# Tuning a minibinder against gamma-glutamylcyclotransferase

The target is a gamma-glutamylcyclotransferase from Alphaproteobacteria, or possibly one domain of it.

Target sequence: MSGAEQFLFACGSFQKEAVQERVFGHRLSGKPDALVGYRREPFVQPSTDASERVDGMVFRVTDADLAAADAYEPPNYRRSVVKTASGVLAWVYLRQI

The 63-residue binder starts as: SIPDEIRKIVKKAKEDDSPIEINKFLRSQPLSEEELLKYKKIAKPMLEEAGIKYDEDDISFNN

The two are predicted to dock like this:
């Protein structure tokens, strides 16, 4: 928490540099990671199969980056903290049904 | 209609040589899982017919 370092998990368009530039105004620094116990299709959500996983990237982000992502995301998506396969606590945007 | 809106997005992307915004549009719609998958299937041939290069992230319901 101290030092304003936060993480964002992305498995879709936020991985694209062009999208990062448009949404955040800069490229993000990230590493490969995954969400275990989640399924990707049609949108990221918990799976009934605990071994299922969604591969993606964990990006280092600031509070300003998260505010930009919040403004970009439609109201039916909200972010939650999840623990990634590598043990990182990261934000992920999840569709609200 | 949602297919008509997708057609408009594809046409604009082709004419402006600009990024595809199909995933942003579909993600904002109050659609069921089944409907999302249906419209993804509809969008793919529209992009291909327009000669637009795309990847799965362009038509994904995830960021």
């Amino acid at each position: 928490m101290s030092g304003a370092e936060q993480f964002l998990f992305a498995c879709g368009s936020f991985q694209k540099e062009a999208v990062q530039e448009r949404v955040f105004g800069h490229r993000l620094s990230g590493k490969p990671d995954a969400l275990v116990g989640y399924r990707r299709e049609p949108f990221v959500q918990p799976s009934t199969d605990a071994s299922e996983r969604v591969d993606g990237m964990v990006f280092r982000v600031t509070d300003a980056d998260l505010a930009a992502a919040d403004a970009y995301e439609p109201p039916n998506y909200r972010r939650s903290v999840v623990k990634t396969a590598s043990g990182v606590l990261a934000w992920v945007y999840l569709r609200q049904i | 209609s949602i297919p008509d809106e997708i057609r408009k997005i594809v046409k604009k992307a082709k004419e402006d040589d600009s990024p595809i915004e199909i995933n942003k549009f579909l993600r904002s719609q109050p659609l069921s899982e089944e409907e999302l998958l249906k419209y993804k299937k509809i969008a793919k041939p529209m992009l291909e017919e327009a000669g637009i290069k795309y990847d799965e992230d362009d038509i994904s319901f995830n960021n």

The site spans target residues Ala10 to Lys16, Val19 and Arg22, a loop from Arg39 to Gln45, the stretch from Tyr72 to Tyr77, and Arg95. Every structure and outcome here is computed, and nothing has been measured. Each trial makes replacements in the incumbent, the best binder so far.

## Helix 2, helix 3 and their connecting loop

Trial 1, Leu31Asp/Glu33Ile, is predicted to bind about as well as the starting design, which stays. Loop residue 31 loses its backbone hydrogen bond to target Arg95. In helix 3, Ile33 still rests against target Pro42 and Phe43 but cannot make glutamate's salt bridge to Arg39 or hydrogen bond to Gln45. These polar links appear dispensable here.

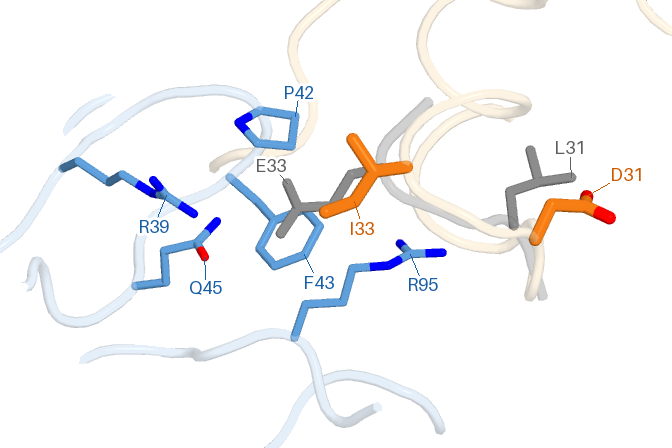
Leu31Asp/Glu33Ile near target Arg39, Pro42, Phe43, Gln45 and Arg95, with old side chains gray, new ones orange and target residues blue. In every panel, a dashed line is a polar contact in that particular model; the discussion ignores those that don't recur across predictions.

In trial 2, Pro19Thr/Glu21Pro/Leu31Lys/Lys40Gln, the predicted verdict is neutral, so the incumbent stands. Binder positions 19, 31 and 40 let go of target Arg22, Arg95 and Glu41, respectively. New backbone hydrogen bonds from binder Asp16 and Asp17 to target Arg22 may compensate.

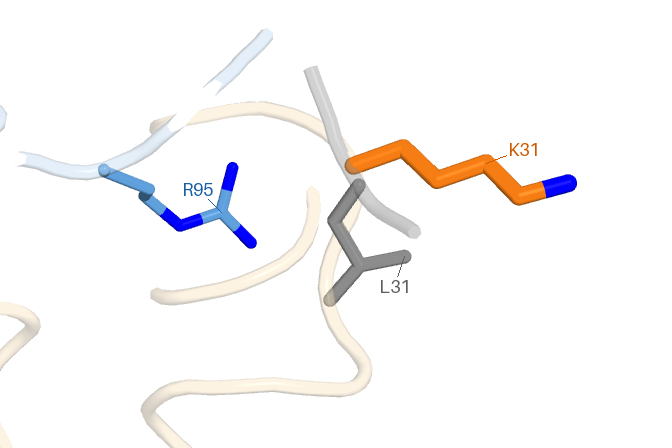
Leu31Lys beside target Arg95.

According to the prediction, trial 3, Arg27Gln/Leu31Asn/Glu33Arg/Asn63Glu, makes the binder far worse at holding the target, with no reliable placement. In the incumbent, Arg27 of helix 2 pairs with target Glu73 and lies against Pro74 and Tyr77, while the terminal Asn63 hydrogen-bonds to that same glutamate. Glu63 could repel it, and Arg33 could repel target Arg39, but neither effect is isolated.

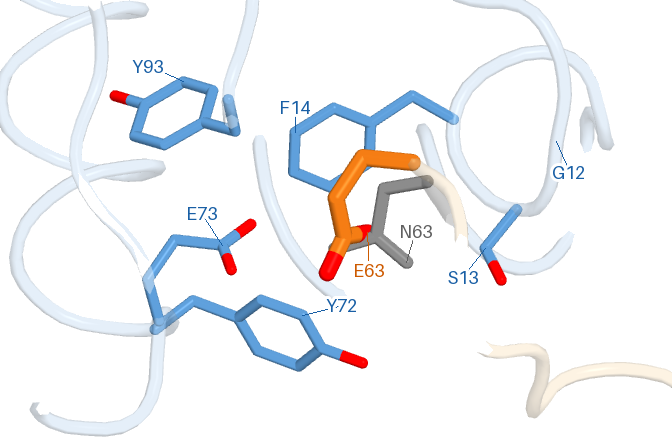
Asn63Glu among target Gly12, Ser13, Phe14, Tyr72 and Glu73.

Trial 4, Glu21Tyr/Asn23Gln, is predicted to bind better and becomes the incumbent. Both sit in helix 2. Tyr21 grazes target Arg22, where glutamate had no lasting contact, and the longer Gln23 brushes Tyr72 as well as Ser13. The gain may be indirect, since binder Ser18 now hydrogen-bonds to target Arg22, and binder Asn62 to the backbone of target Ser13.

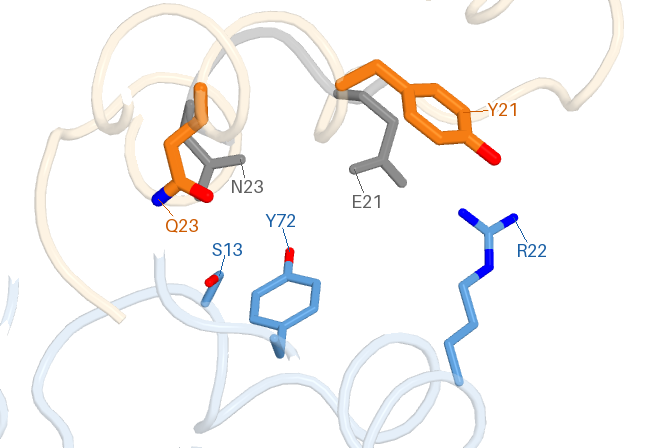
Glu21Tyr/Asn23Gln near target Ser13, Arg22 and Tyr72.

## The C-terminal tail and helix 2

For trial 5, Ser18Val/Pro19Met/Ile59Phe/Asn63Gln, the computed verdict is unfavorable, and the set is dropped. Valine lacks the hydroxyl that bonded to target Arg22, while binder positions 19 and 59 stay off the target. Gln63 keeps asparagine's backbone bonds to target Gly12, Ser13 and Phe14 but loses its side-chain bond to Ser13. Either polar loss could contribute.

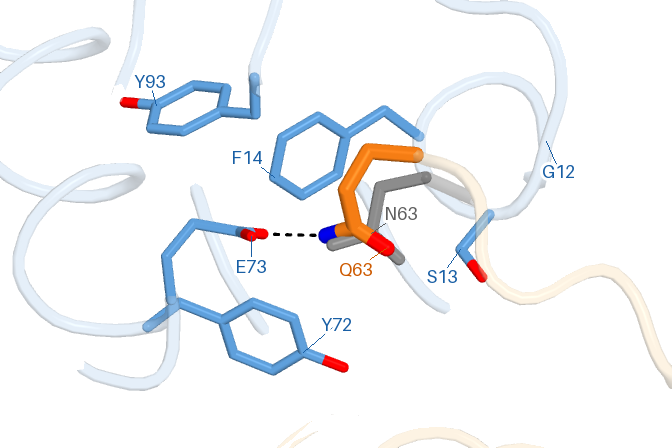
Asn63Gln beside target Gly12, Ser13, Phe14 and Glu73.

Trial 6, Gln23Leu/Arg27Leu/Asp57Met/Asn62Trp, leaves the modelled binder far worse at holding the target, and no trustworthy complex emerges. The incumbent's Asn62 nestles against target Cys11, Phe43 and Val44, where tryptophan may not fit. The replacements also remove the charges that paired with target Glu73 and Arg40.

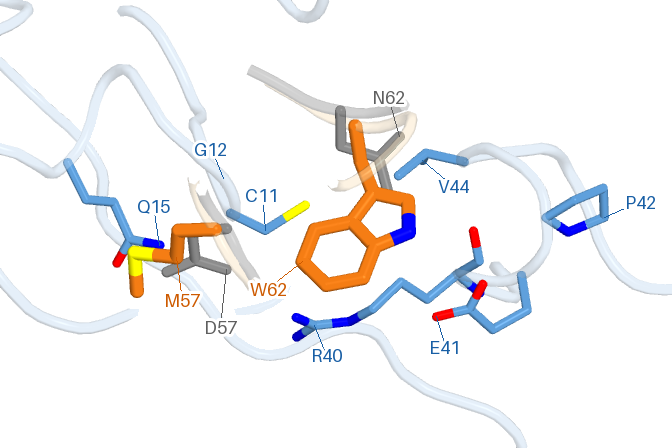
Asp57Met/Asn62Trp near target Cys11, Gly12, Arg40 and Val44.

Against the incumbent, trial 7, Ile20Leu/Arg27Met/Asp57Ile/Asn62Ser, is predicted to bind better and takes over. Leu20 finds hydrophobic target Val19. Met27 gives up the Glu73 salt bridge but keeps the packing on target Pro74 and Tyr77 and the backbone bonds to Asn76 and Arg95, so arginine's long, flexible stem may have mattered more than its charge.

In the tail, Ile57 trades a salt bridge with target Arg40 for packing on Lys16. The smaller Ser62 retains only target Val44, while binder Phe61 gains a backbone bond to target Pro42. No single replacement can take the credit.

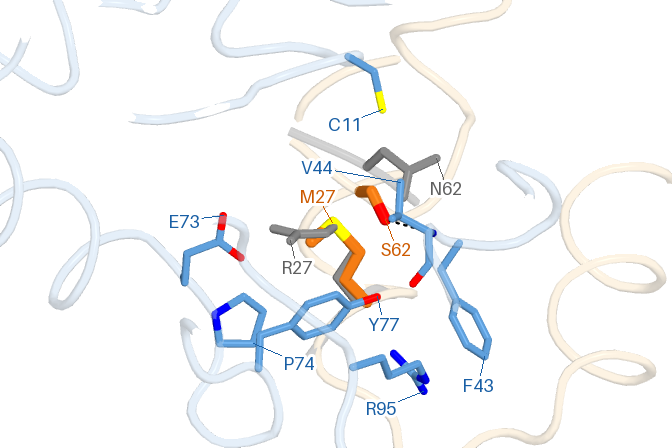
Arg27Met/Asn62Ser with target Phe43, Val44, Glu73, Pro74 and Tyr77.

Looking at trial 8, Met27His/Ser60Phe/Ser62Asn/Asn63Gln, the predicted verdict is strongly unfavorable, and the binder's position becomes uncertain. Phe60 cannot reproduce serine's hydrogen bond to target Arg40, and histidine may fit Pro74 and Tyr77 less well than methionine. Enlarging several tail residues together could also cause crowding.

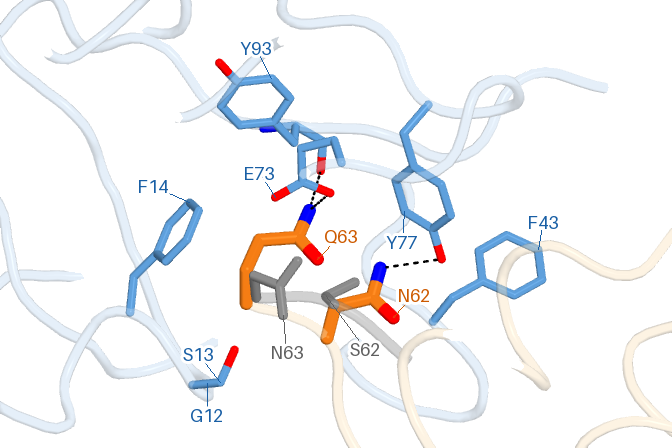
Ser62Asn/Asn63Gln near target Ser13, Phe14, Phe43 and Glu73.

The prediction has trial 9, Ser18Ile/Tyr21Glu/Ala43Val/Pro45Lys, holding the target better, making it the incumbent. Glu21 forms a salt bridge with target Arg22, which tyrosine only skimmed. The starting design's Glu21 lacked this pairing, so context evidently matters. The other replacements make no persistent target contact, though removing proline may steady helix 3. Binder Asn63 also gains packing on target Tyr72.

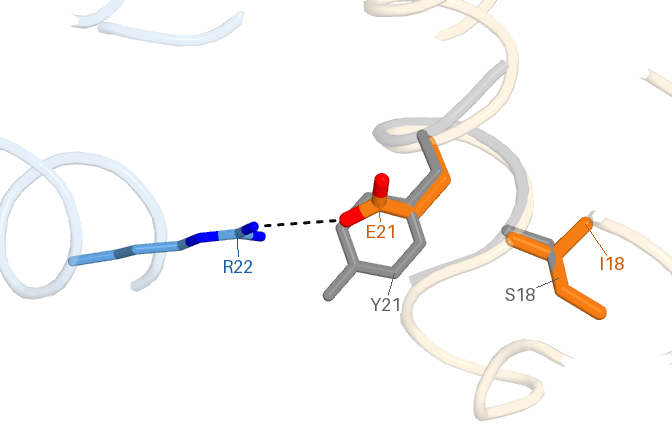
Ser18Ile/Tyr21Glu with target Arg22.

Trial 10, Met27Lys/Ser62Asn, is predicted to bind worse and is discarded. Lys27 restores the salt bridge to target Glu73, and Asn62 regains its broad contacts around Cys11 and Phe43. However, binder Gln23 loses its hydrogen bond to target Ser13, and binder Leu36 and Phe61 lose contacts with target Pro42. Richer contacts at the edited positions can apparently come at a cost elsewhere.

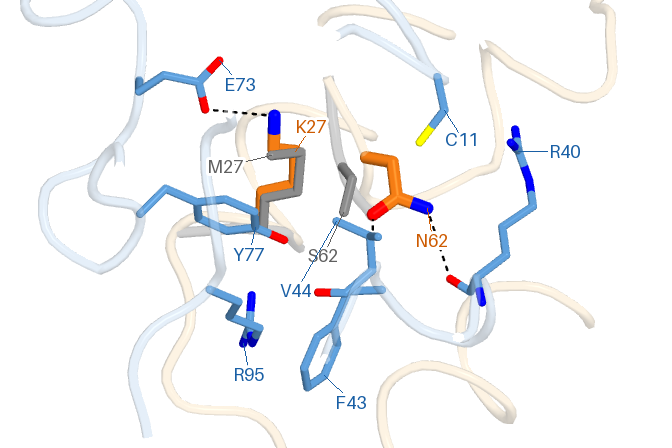
Met27Lys/Ser62Asn with target Cys11, Phe43, Val44, Glu73 and Tyr77.

## Loop contacts and charged edges

For trial 11, Gln29Asn/Phe61Val, the modelled verdict is strongly unfavorable, so the incumbent remains. Asn29 preserves the backbone bond to target Arg95. Val61 shifts onto target Phe43, giving up phenylalanine's packing and backbone bond at Pro42. That suggests the large ring helps seat the tail, although it is not tested alone.

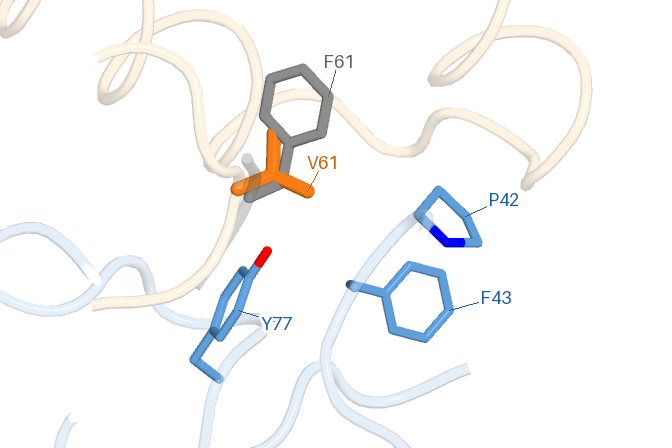
Phe61Val beside target Pro42, Phe43 and Tyr77.

By the prediction, trial 12, Leu31Tyr/Asp55Glu/Asp58Asn/Ser60Ala, weakens the hold greatly and is rejected. Tyr31 keeps the backbone bond to target Arg95, and Ala60, like serine, makes only glancing contact. Binder positions 55 and 58 lose their salt bridges to target Lys16, even though Glu55 remains acidic, so reach seems to matter alongside charge. The tail's hydrogen bonds to target Pro42 and Val44 also disappear.

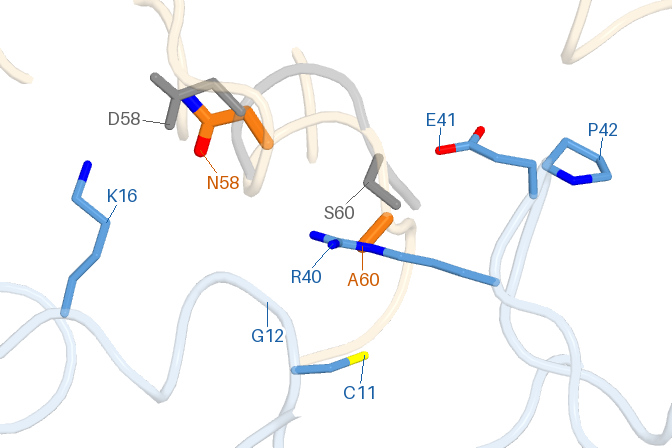
Asp58Asn/Ser60Ala near target Gly12, Lys16, Arg40 and Pro42.

Versus the incumbent, trial 13, Met27Phe/Leu31Val, is expected to bind far worse, with no dependable docking. A rigid ring may not fit where methionine meets target Pro74 and Tyr77. Valine could also disturb the loop beside target Arg95, though position 31 tolerates aspartate and lysine in earlier trials.

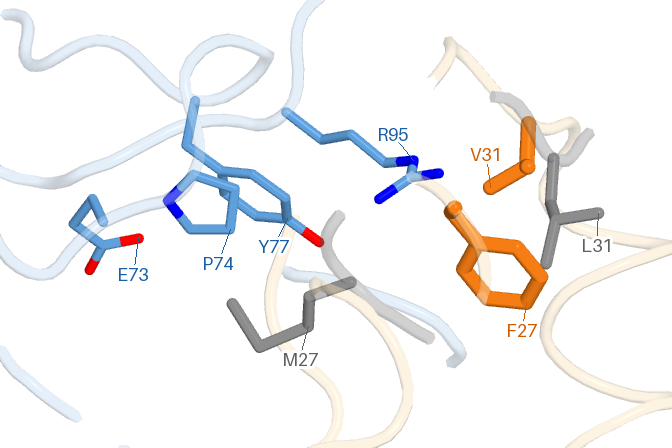
Met27Phe/Leu31Val, overlaid on the earlier design's pose, near target Pro74, Tyr77 and Arg95.

With trial 14, Gln23Asn/Asp58Glu, the computed verdict is strongly unfavorable, and the model cannot place the binder convincingly. Each replacement changes length by one methylene, possibly upsetting the hydrogen bond to target Ser13 or the salt bridge to Lys16. The starting design accommodates Asn23, so the contacts do not fully explain so large a drop.

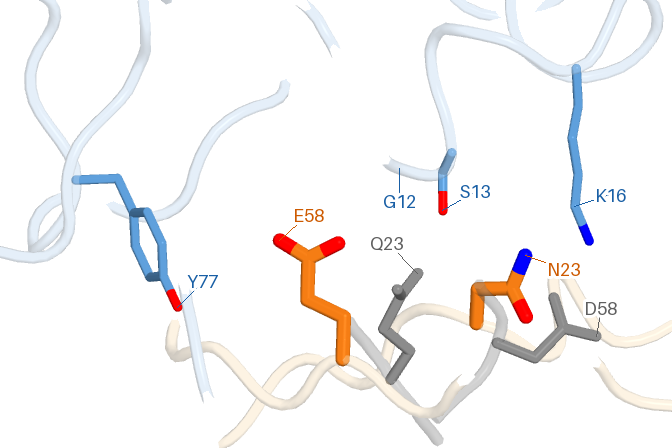
Gln23Asn/Asp58Glu, overlaid on the earlier design's pose, near target Ser13 and Lys16.

Trial 15, Leu31Phe/Glu33Val/Glu56Ala/Asn63Arg, makes the predicted hold far weaker and is set aside. Phe31 keeps its backbone bond, Ala56 removes a like charge near target Glu41, and Arg63 gains a salt bridge to target Glu73. Against that, Val33 loses the polar links to target Arg39 and Gln45, and binder Met27 leaves target Pro74. Since trial 1 tolerates losing those polar links, the bulky Arg63 is a plausible suspect.

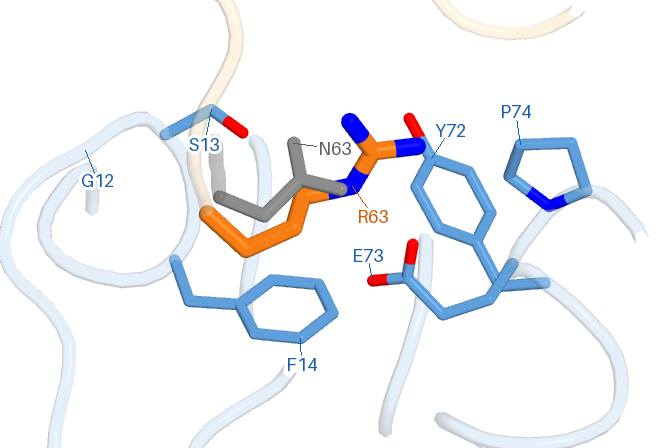
Asn63Arg among target Gly12, Ser13, Phe14, Tyr72, Glu73 and Pro74.

Compared with the incumbent, trial 16, Glu21Tyr/Lys40Glu, is predicted to bind worse and is not kept. The salt bridges to target Arg22 and Glu41 vanish, and binder Gln23 releases target Ser13. Tyr21 and a neutral Gln40 each appear earlier without net harm, so the charge reversal near target Glu41 may matter, as may the changed context.

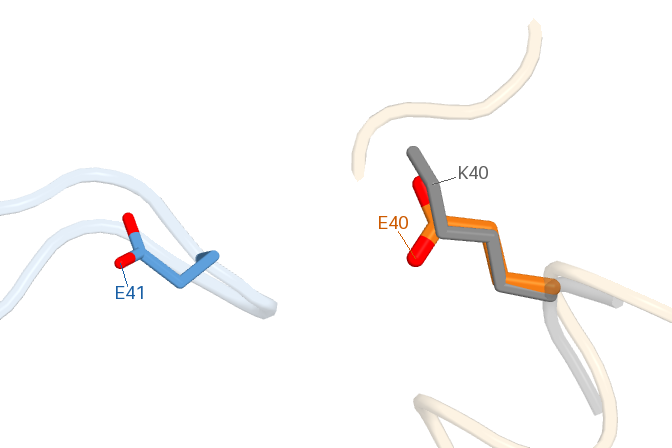
Lys40Glu beside target Glu41.

## What the target wants from a binder

The best design comes from trial 9, retains replacements from trials 4 and 7, and is predicted to bind far better than the start, with a confidently modelled interface.

Final sequence: SIPDEIRKIVKKAKEDDIPLEIQKFLMSQPLSEEELLKYKKIVKKMLEEAGIKYDEIDISFSN

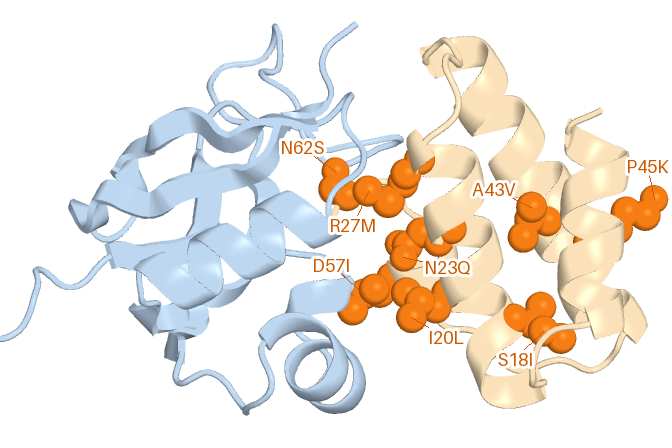
The whole final complex, with the target pale blue, the binder pale orange and side chains that differ from the start as orange spheres.

Replacements always come in groups, so individual preferences are inferences. In helix 2, the predictions favor flexible, unbranched Met27 against target Pro74 and Tyr77, hydrophobic Leu20 on Val19, acidic Glu21 by Arg22, and polar Gln23 reaching Ser13. In helix 3, they favor leucines at 36 and 37 against target Pro42, with Lys40 opposite Glu41. Binder positions 31 and 33 appear more forgiving.

In the tail, they favor short acids at 55 and 58 for target Lys16, with nonpolar Ile57 alongside. Aromatic Phe61 covers target Pro42, small Ser62 bonds to Val44, and compact Asn63 sits against the backbone from Gly12 to Phe14.

The predictions argue against rings at binder position 27, larger side chains at 62 and 63, a smaller one at 61, an acid at 40, and disturbing the aspartates facing target Lys16. An added salt bridge to target Glu73 is not enough to improve predicted binding when other contacts slip.